# Side-chain substitutions in a minibinder against a DUF995 protein

A surface that mixes exposed aromatic rings with charged side chains poses a twofold problem: a binder must cover the nonpolar groups without stripping water from charges it cannot pair. The site considered here, on a DUF995 domain-containing protein from Paracoccaceae, is of this kind. Its strands display tyrosine, tryptophan, valine and leucine alongside arginines, and the adjoining loops add aspartates.

Target sequence: MRRLVMLCMVWPGLALAESGPPPGGWETLSGGQIADALTSRVVVFPEGVAQYFLDDGRTVRAGGWGEWSVDDNRYCESWSGKRPICAEVDSDGTGLRFREDSGFVRAGRYGDL

Starting design, a helical minibinder of 86 residues: QEDEALRRLFSQGTPEERRRRANLLLSRAIRAASDPEERDAVFQTHEQRLGRGRSPAEVFREIAEMLRRRGNPEAAREIYESARRQ

Folding the sequences together gives this model.
């Protein structure tokens, strides 16, 4: 999903005038930012499931192991060797939203572990 | 001396920094595991002991002891070495 109007990262006078992300605002993360936001972190989703993102490209949650990576500014994960599921990622600093290519959205927060 | 490395690692910093160190140490323990069954054992031990309210230092000591009993003392040493490097 690359609508320039929705992904217009800046109105020239709005975003460029600020020296950092707006407080409490949601940003769509670039690939490098996704890697930084997830590596060695844990995210807890509303169903109570913690998912760990390991620095060797593995991810794990109750019931299984998978692989995760970043490609073309998207987060991708694969479970049990199946076709990757990819998503754009938004963050507001404490929460994360994974907007999957299917249209499904998973939202979670960094864990308190 | 090994217990001291773990206690020092988890006695400093903000709660968020300590959690990130714990997650990094978990990643190292999993990387050092000898096969998928051992990786599962590391992760399940980690989840079970944290769920019972053990401190991170106690959890990683118990993981290291489990790895030694399974015949993988090098993975156990990697836990302590990774703690010392941080």
């Amino acid at each position: 999903m690359r609508r320039l109007v929705m992904l217009c990262m800046v109105w020239p006078g709005l975003a460029l005038a600020e020296s950092g992300p707006p407080p409490g605002g949601w940003e769509t993360l670039s690939g490098g930012q996704i890697a930084d936001a997830l590596t060695s972190r844990v995210v807890v989703f509303p169903e109570g499931v913690a998912q760990y993102f390991l620095d060797d490209g593995r991810t794990v949650r109750a019931g299984g192991w998978g692989e995760w990576s970043v490609d073309d500014n998207r987060y991708c994960e694969s479970w049990s060797g199946k076709r990757p599921i990819c998503a754009e990622v938004d963050s507001d600093g404490t929460g994360l939203r994974f907007r999957e290519d299917s249209g499904f959205v998973r939202a979670g927060r960094y864990g308190d572990l | 001396q090994e217990d001291e490395a773990l206690r020092r690692l988890f006695s400093q910093g903000t709660p968020e920094e300590r959690r990130r160190r714990a997650n990094l140490l978990l990643s190292r323990a999993i990387r050092a595991a000898s096969d998928p069954e051992e990786r599962d054992a590391v992760f399940q031990t980690h989840e079970q002991r944290l769920g019972r309210g053990r401190s991170p230092a106690e959890v990683f000591r118990e993981i290291a002891e489990m790895l030694r009993r399974r015949g993988n003392p090098e993975a156990a040493r990697e836990i302590y070495e990774s703690a010392r490097r941080q």

All structures here are predicted, and each verdict on binding is computed from the modelled interface rather than measured. Every candidate is made from the best design so far, called the parent, and is compared with it.

## Helix 2 and the polar side of the site

The N23W candidate is expected to be a weaker binder than the starting design. Binder Asn23, on helix 2, forms a hydrogen bond to the backbone of target Ser40, whereas the tryptophan variant has no reliably modelled placement. A small amide can approach a backbone closely, and a bulky indole probably cannot reproduce that geometry. Asn23 stays.

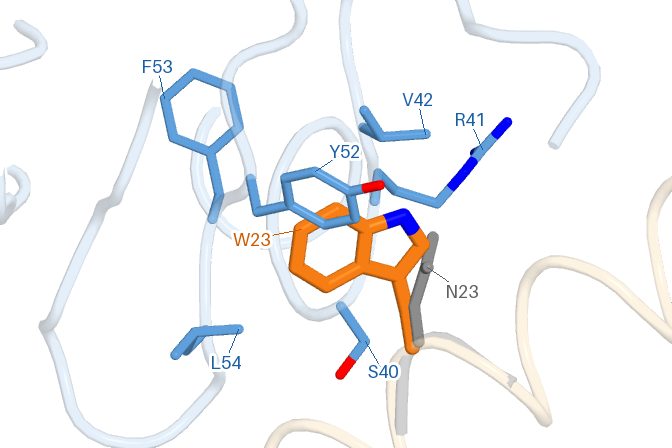
N23W laid onto the parent's pose, with the old side chain in gray, the new one in orange and target residues, including Ser40, Arg41 and Tyr52, in blue. These views use one predicted model apiece and draw its polar contacts as dashes; the text follows the consensus of the predictions, so the two can differ.

Combining R19Y with R20L also gives a candidate expected to bind more weakly. In the parent, binder Arg19 lies against target Asp112 and Leu113, while binder Arg20 rests on target Arg41 despite their shared positive charge. Leucine would remove that repulsion, yet the candidate finds no dependable arrangement on the target. The loss cannot be assigned to either substitution alone, and neither is kept.

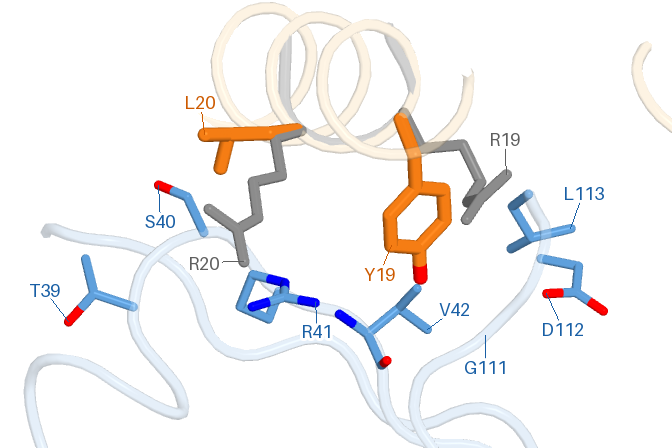
R19Y and R20L on the parent's pose, near target Arg41, Asp112 and Leu113.

With R31Y, the design is expected to be a weaker binder. Binder Arg31 only grazes target Asp55, Asp56 and Arg58, and the position of the tyrosine variant is uncertain. Such light contact explains little, although the arginine may offer the aspartates a longer-range attraction that a neutral ring lacks. The parent is unchanged.

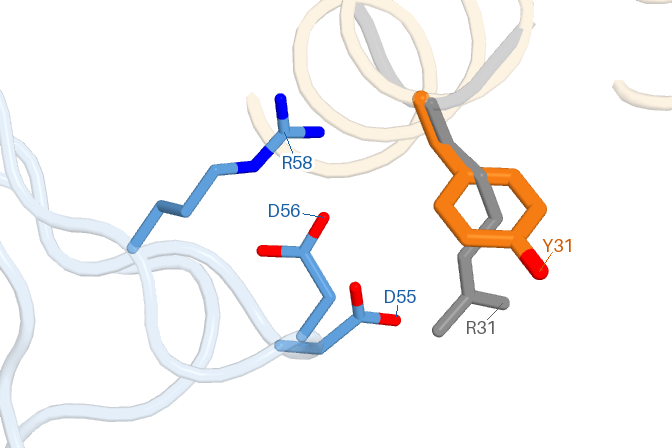
R31Y on the parent's pose, beside target Asp55, Asp56 and Arg58.

Weaker binding is likewise expected when R19Y is paired with R39G. This candidate replaces both the binder arginine touching target Asp112 and Leu113 and binder Arg39, on helix 3, which sits near the like-charged target Arg58. No trustworthy complex emerges. Glycine removes a possible repulsion but tends to destabilize helices, so either substitution could be responsible, and both are dropped.

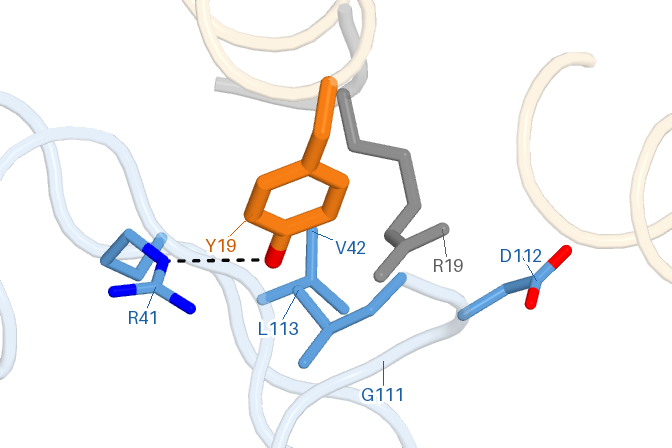
R19Y with target Arg41, Val42, Gly111, Asp112 and Leu113.

The double charge reversal R19E and R20E is expected to make a weaker binder. A glutamate at binder position 20 could in principle pair with target Arg41, but one at position 19 would bring negative charge toward target Asp112. That penalty may outweigh any gain, though the candidate's docking is too uncertain to show either interaction. Both arginines remain.

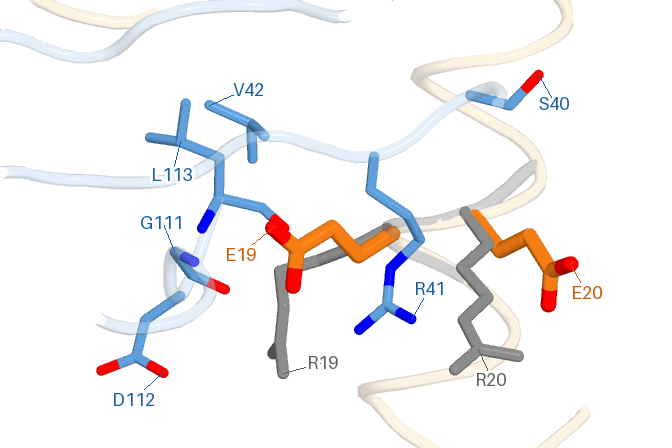
R19E and R20E on the parent's pose, facing target Arg41, Asp112 and Leu113.

A candidate carrying E16D and R20I is expected to be a weaker binder as well. Binder Glu16 forms a salt bridge with target Arg41, the same residue that binder Arg20 touches. Aspartate keeps the charge with a shorter reach, and isoleucine is a short, branched substitute for arginine. Both could disturb the contact with Arg41, but the model settles on no clear complex, and the starting design remains the parent.

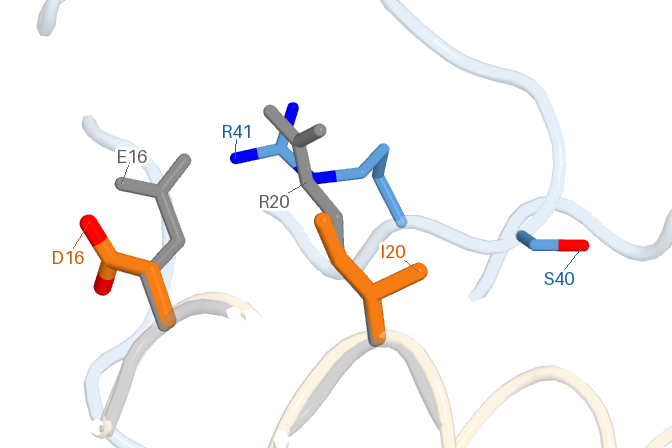
E16D and R20I on the parent's pose, next to target Ser40 and Arg41.

## Helix 3 around target Trp65

F43E yields what is expected to be a weaker binder. Binder Phe43 sits against a hydrophobic patch formed by target Tyr52, Val60 and Trp65, and with glutamate there the binder can no longer be placed reliably. The likely cause is the cost of burying a carboxylate against a largely nonpolar surface. The substitution is not retained.

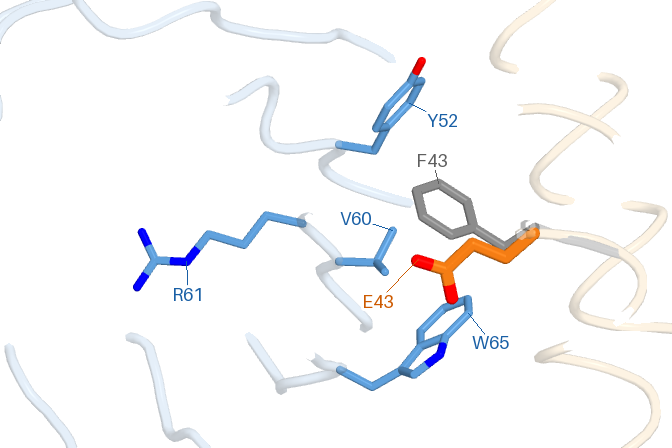
F43E on the parent's pose, among target Tyr52, Val60, Arg61 and Trp65.

The P36Q candidate is expected to be a stronger binder. Binder Pro36 has no consistent contact with the target, whereas Gln36 lies against target Trp65, and binder Arg39 now also touches target Arg58. The longer side chain plausibly covers a part of the indole that proline cannot reach. This candidate becomes the parent.

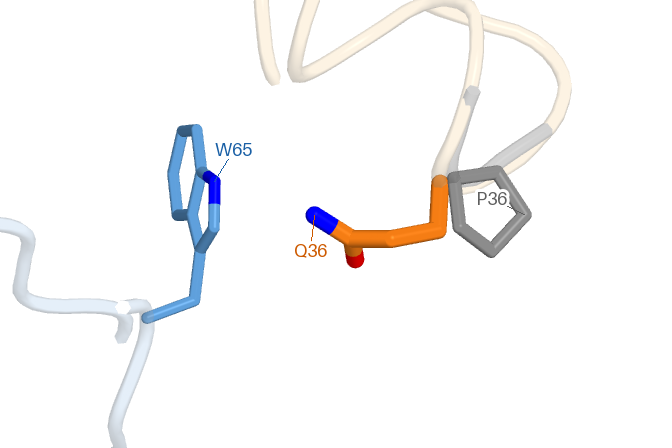
P36Q beside target Trp65.

## Charged side chains on helices 2 and 3

After R20K, the design is expected to be a weaker binder than its new parent. Lysine preserves the positive charge of binder Arg20 beside target Arg41, but the candidate has no well-defined binding mode. Charge alone therefore seems not to account for this position. Flat guanidinium groups can stack despite their like charges, which may be what lysine fails to supply. Arg20 is kept.

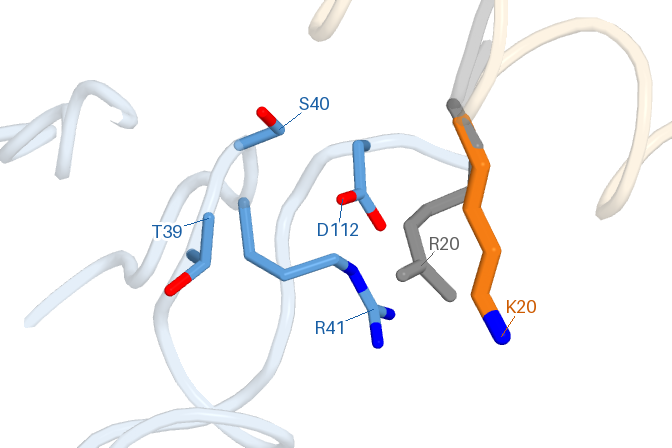
R20K with target Thr39, Ser40, Arg41 and Asp112.

Together, E16A and D40S give a candidate expected to be a much stronger binder. In this parent, binder Glu16 touches target Leu113, and Ala16 does the same. Binder Ser40 likewise preserves the hydrogen bond that Asp40 makes to target Trp65. Elsewhere, binder Ser27 gains packing against target Asp55, while binder Arg19 loses a hydrogen bond to the backbone of target Asp112 and its packing against Leu113.

These modest changes do not readily explain so large a gain. Shedding two carboxylates may lower the cost of removing water from the interface, but their separate contributions are unknown. Both substitutions are carried forward.

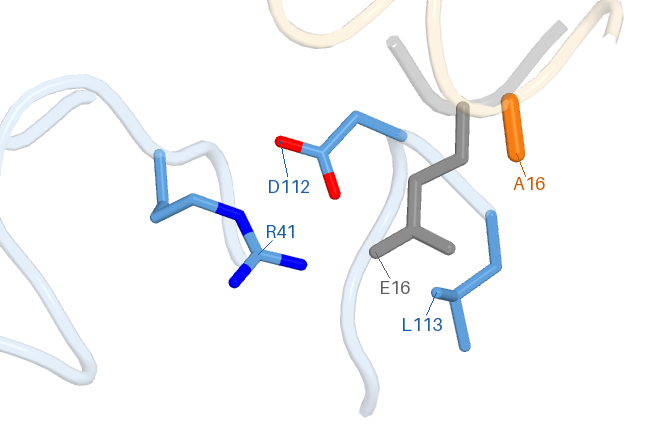
E16A near target Arg41, Asp112 and Leu113.

L24M with R39K is expected to produce a much weaker binder. In the parent, binder Leu24 contacts target Ser40, and binder Arg39 lies along target Arg58 and Trp65. Both substitutions preserve the general character of the side chain, yet no credible complex is predicted. Methionine's added flexibility or the loss of a flat guanidinium beside the indole could be responsible. Neither is adopted.

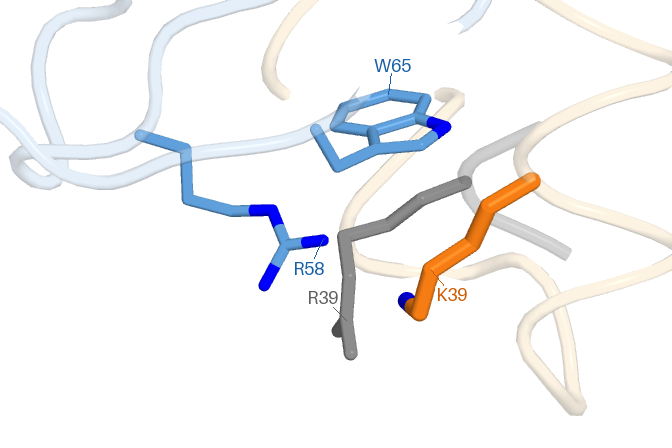
R39K with target Arg58 and Trp65.

A far weaker binder is also expected from A16Y combined with R31K. Binder Ala16 touches target Leu113, while binder Arg31 is by now well engaged, with a salt bridge to target Asp55, a hydrogen bond to that residue's backbone and contact with target Asp56. The candidate's own contacts cannot be determined. Tyrosine may crowd position 16, or lysine may fail to match arginine's hydrogen-bonding geometry. The parent stands.

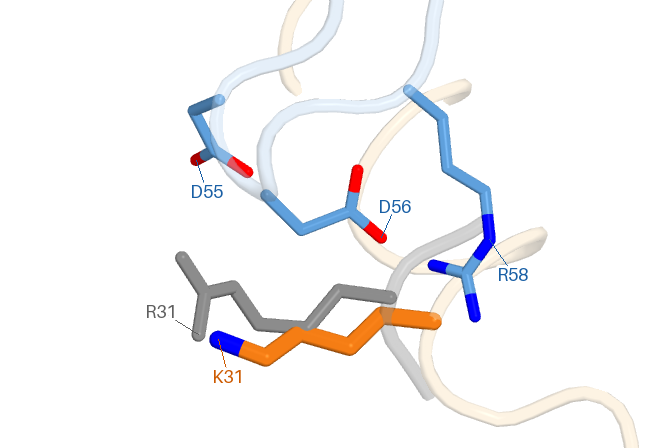
R31K facing target Asp55, Asp56 and Arg58.

## The Tyr52 strand and the target's C-terminus

The F43V candidate is expected to be a stronger binder. Binder Val43 meets the same target residues as phenylalanine, namely Tyr52, Val60 and Trp65, but the binder shifts on the surface. Hydrogen bonds are gained from binder His46 to target Tyr52 and from binder Asn23 to the backbone of target Ser40. Binder Ala16 leaves target Leu113, and binder Arg19 gives up a hydrogen bond to that residue's backbone while replacing Arg20 as the positive charge close to target Arg41.

Set beside F43E, this suggests that the position needs nonpolar character more than an aromatic ring, and that a smaller side chain lets the helices seat more favorably. Val43 joins the parent.

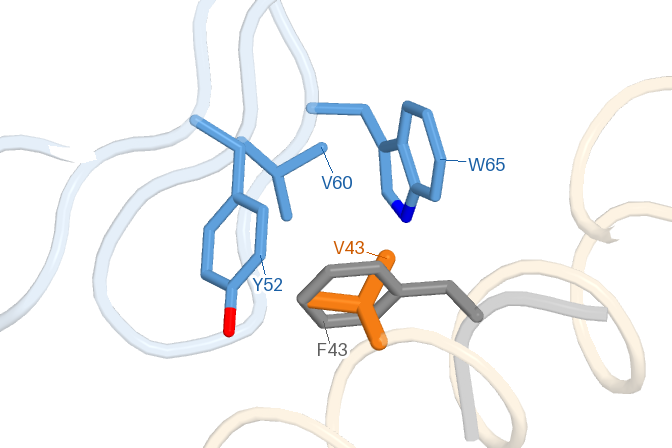
F43V against target Tyr52, Val60 and Trp65.

With V59E, the candidate is expected to be a much weaker binder. Binder Val59, on helix 4, makes a hydrophobic contact with target Leu113, and the glutamate variant has no convincing placement. A charged group is probably a poor partner for this leucine and may also disturb the binder's own packing. Val59 is retained.

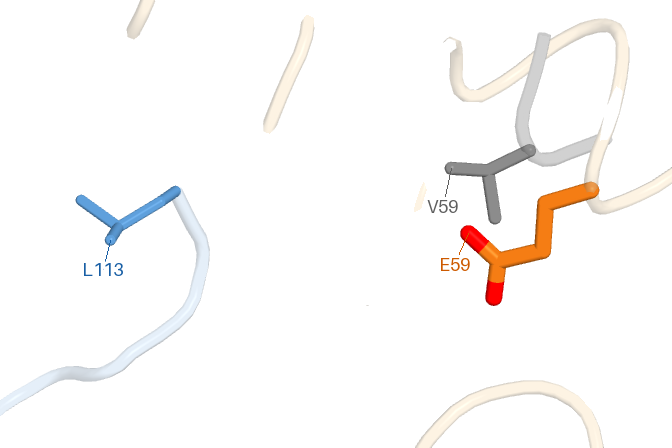
V59E beside target Leu113.

Shortening an acidic side chain through E47D is expected to give a weaker binder. Binder Glu47 hydrogen-bonds to the backbone of target Ala50 and lies against both Ala50 and Tyr52. Asp47 keeps the packing and a backbone hydrogen bond with Tyr52 but loses the Ala50 contacts, and binder Leu50 parts from target Leu113. With the charge unchanged, the extra methylene of glutamate appears to supply the necessary reach. Glu47 stays.

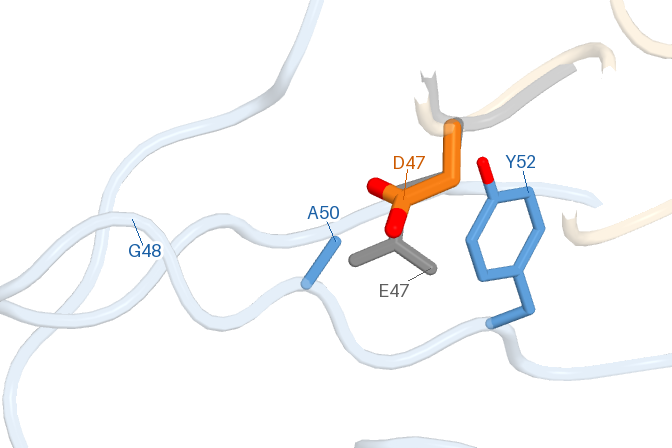
E47D with target Gly48, Ala50 and Tyr52.

R19H is expected to make the design a far weaker binder. Binder Arg19 rests against target Asp112, close to target Arg41, whereas the histidine variant cannot be positioned with any certainty. Histidine is shorter and mostly neutral, so length and positive charge near the aspartate may matter more than repulsion from Arg41. The paired substitutions that put tyrosine or glutamate here are consistent with this reading. Arg19 remains.

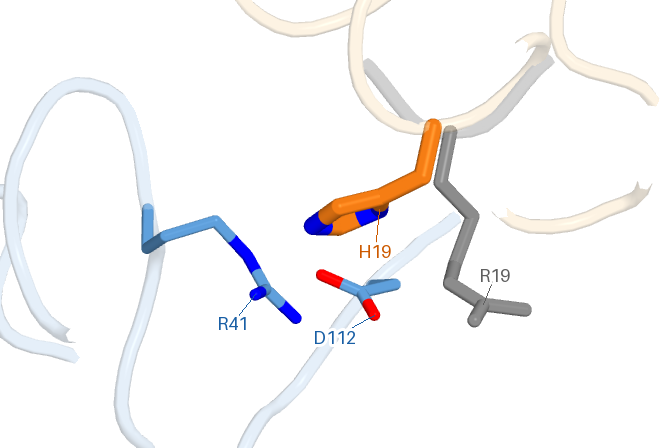
R19H on the parent's pose, near target Arg41 and Asp112.

## The interface as a whole

The highest-ranked design in the series carries E16A, P36Q, D40S and F43V. It is expected to be a much stronger binder than the starting design, and its interface is predicted with confidence.

Final sequence: QEDEALRRLFSQGTPAERRRRANLLLSRAIRAASDQEERSAVVQTHEQRLGRGRSPAEVFREIAEMLRRRGNPEAAREIYESARRQ

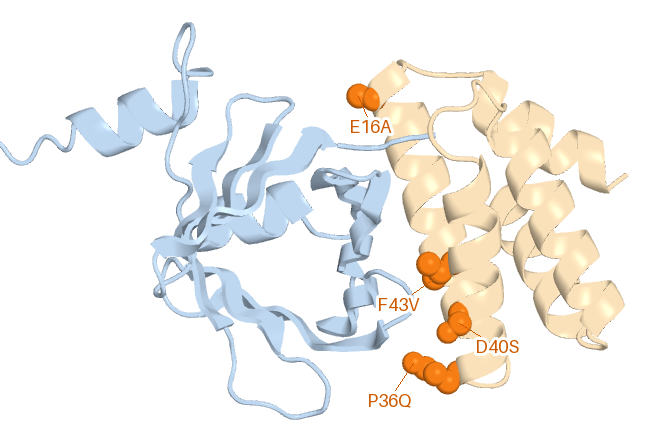
The whole final complex, with the target in pale blue, the binder in pale orange and the side chains that differ from the start as orange spheres.

The predictions favor a binder that covers target Tyr52, Val60 and Trp65 with a compact nonpolar side chain, here Val43. Around it, binder Gln36 and Ser40 meet target Trp65, binder Leu26 and His46 meet target Tyr52, and binder Ile30 covers target Leu54. A second hydrophobic contact gathers binder Leu50, Pro56 and Val59 around target Leu113.

Among the binder's polar positions, the predictions favor specific lengths and shapes: a small amide at 23 for the backbone of target Ser40, glutamate at 47 for the backbone of target Ala50, and arginines at 19 and 31 beside target Asp112 and Asp55, respectively. Alanine at 16 and serine at 40 are favored as a pair over the original acids.

The predictions disfavor carboxylates at binder positions 43 and 59, a bulky ring at 23 and a shortened acid at 47. They also argue against replacing an interface arginine merely because it lies near another, since every candidate that alters binder Arg19, Arg20 or Arg39, alone or in combination, is expected to bind more weakly.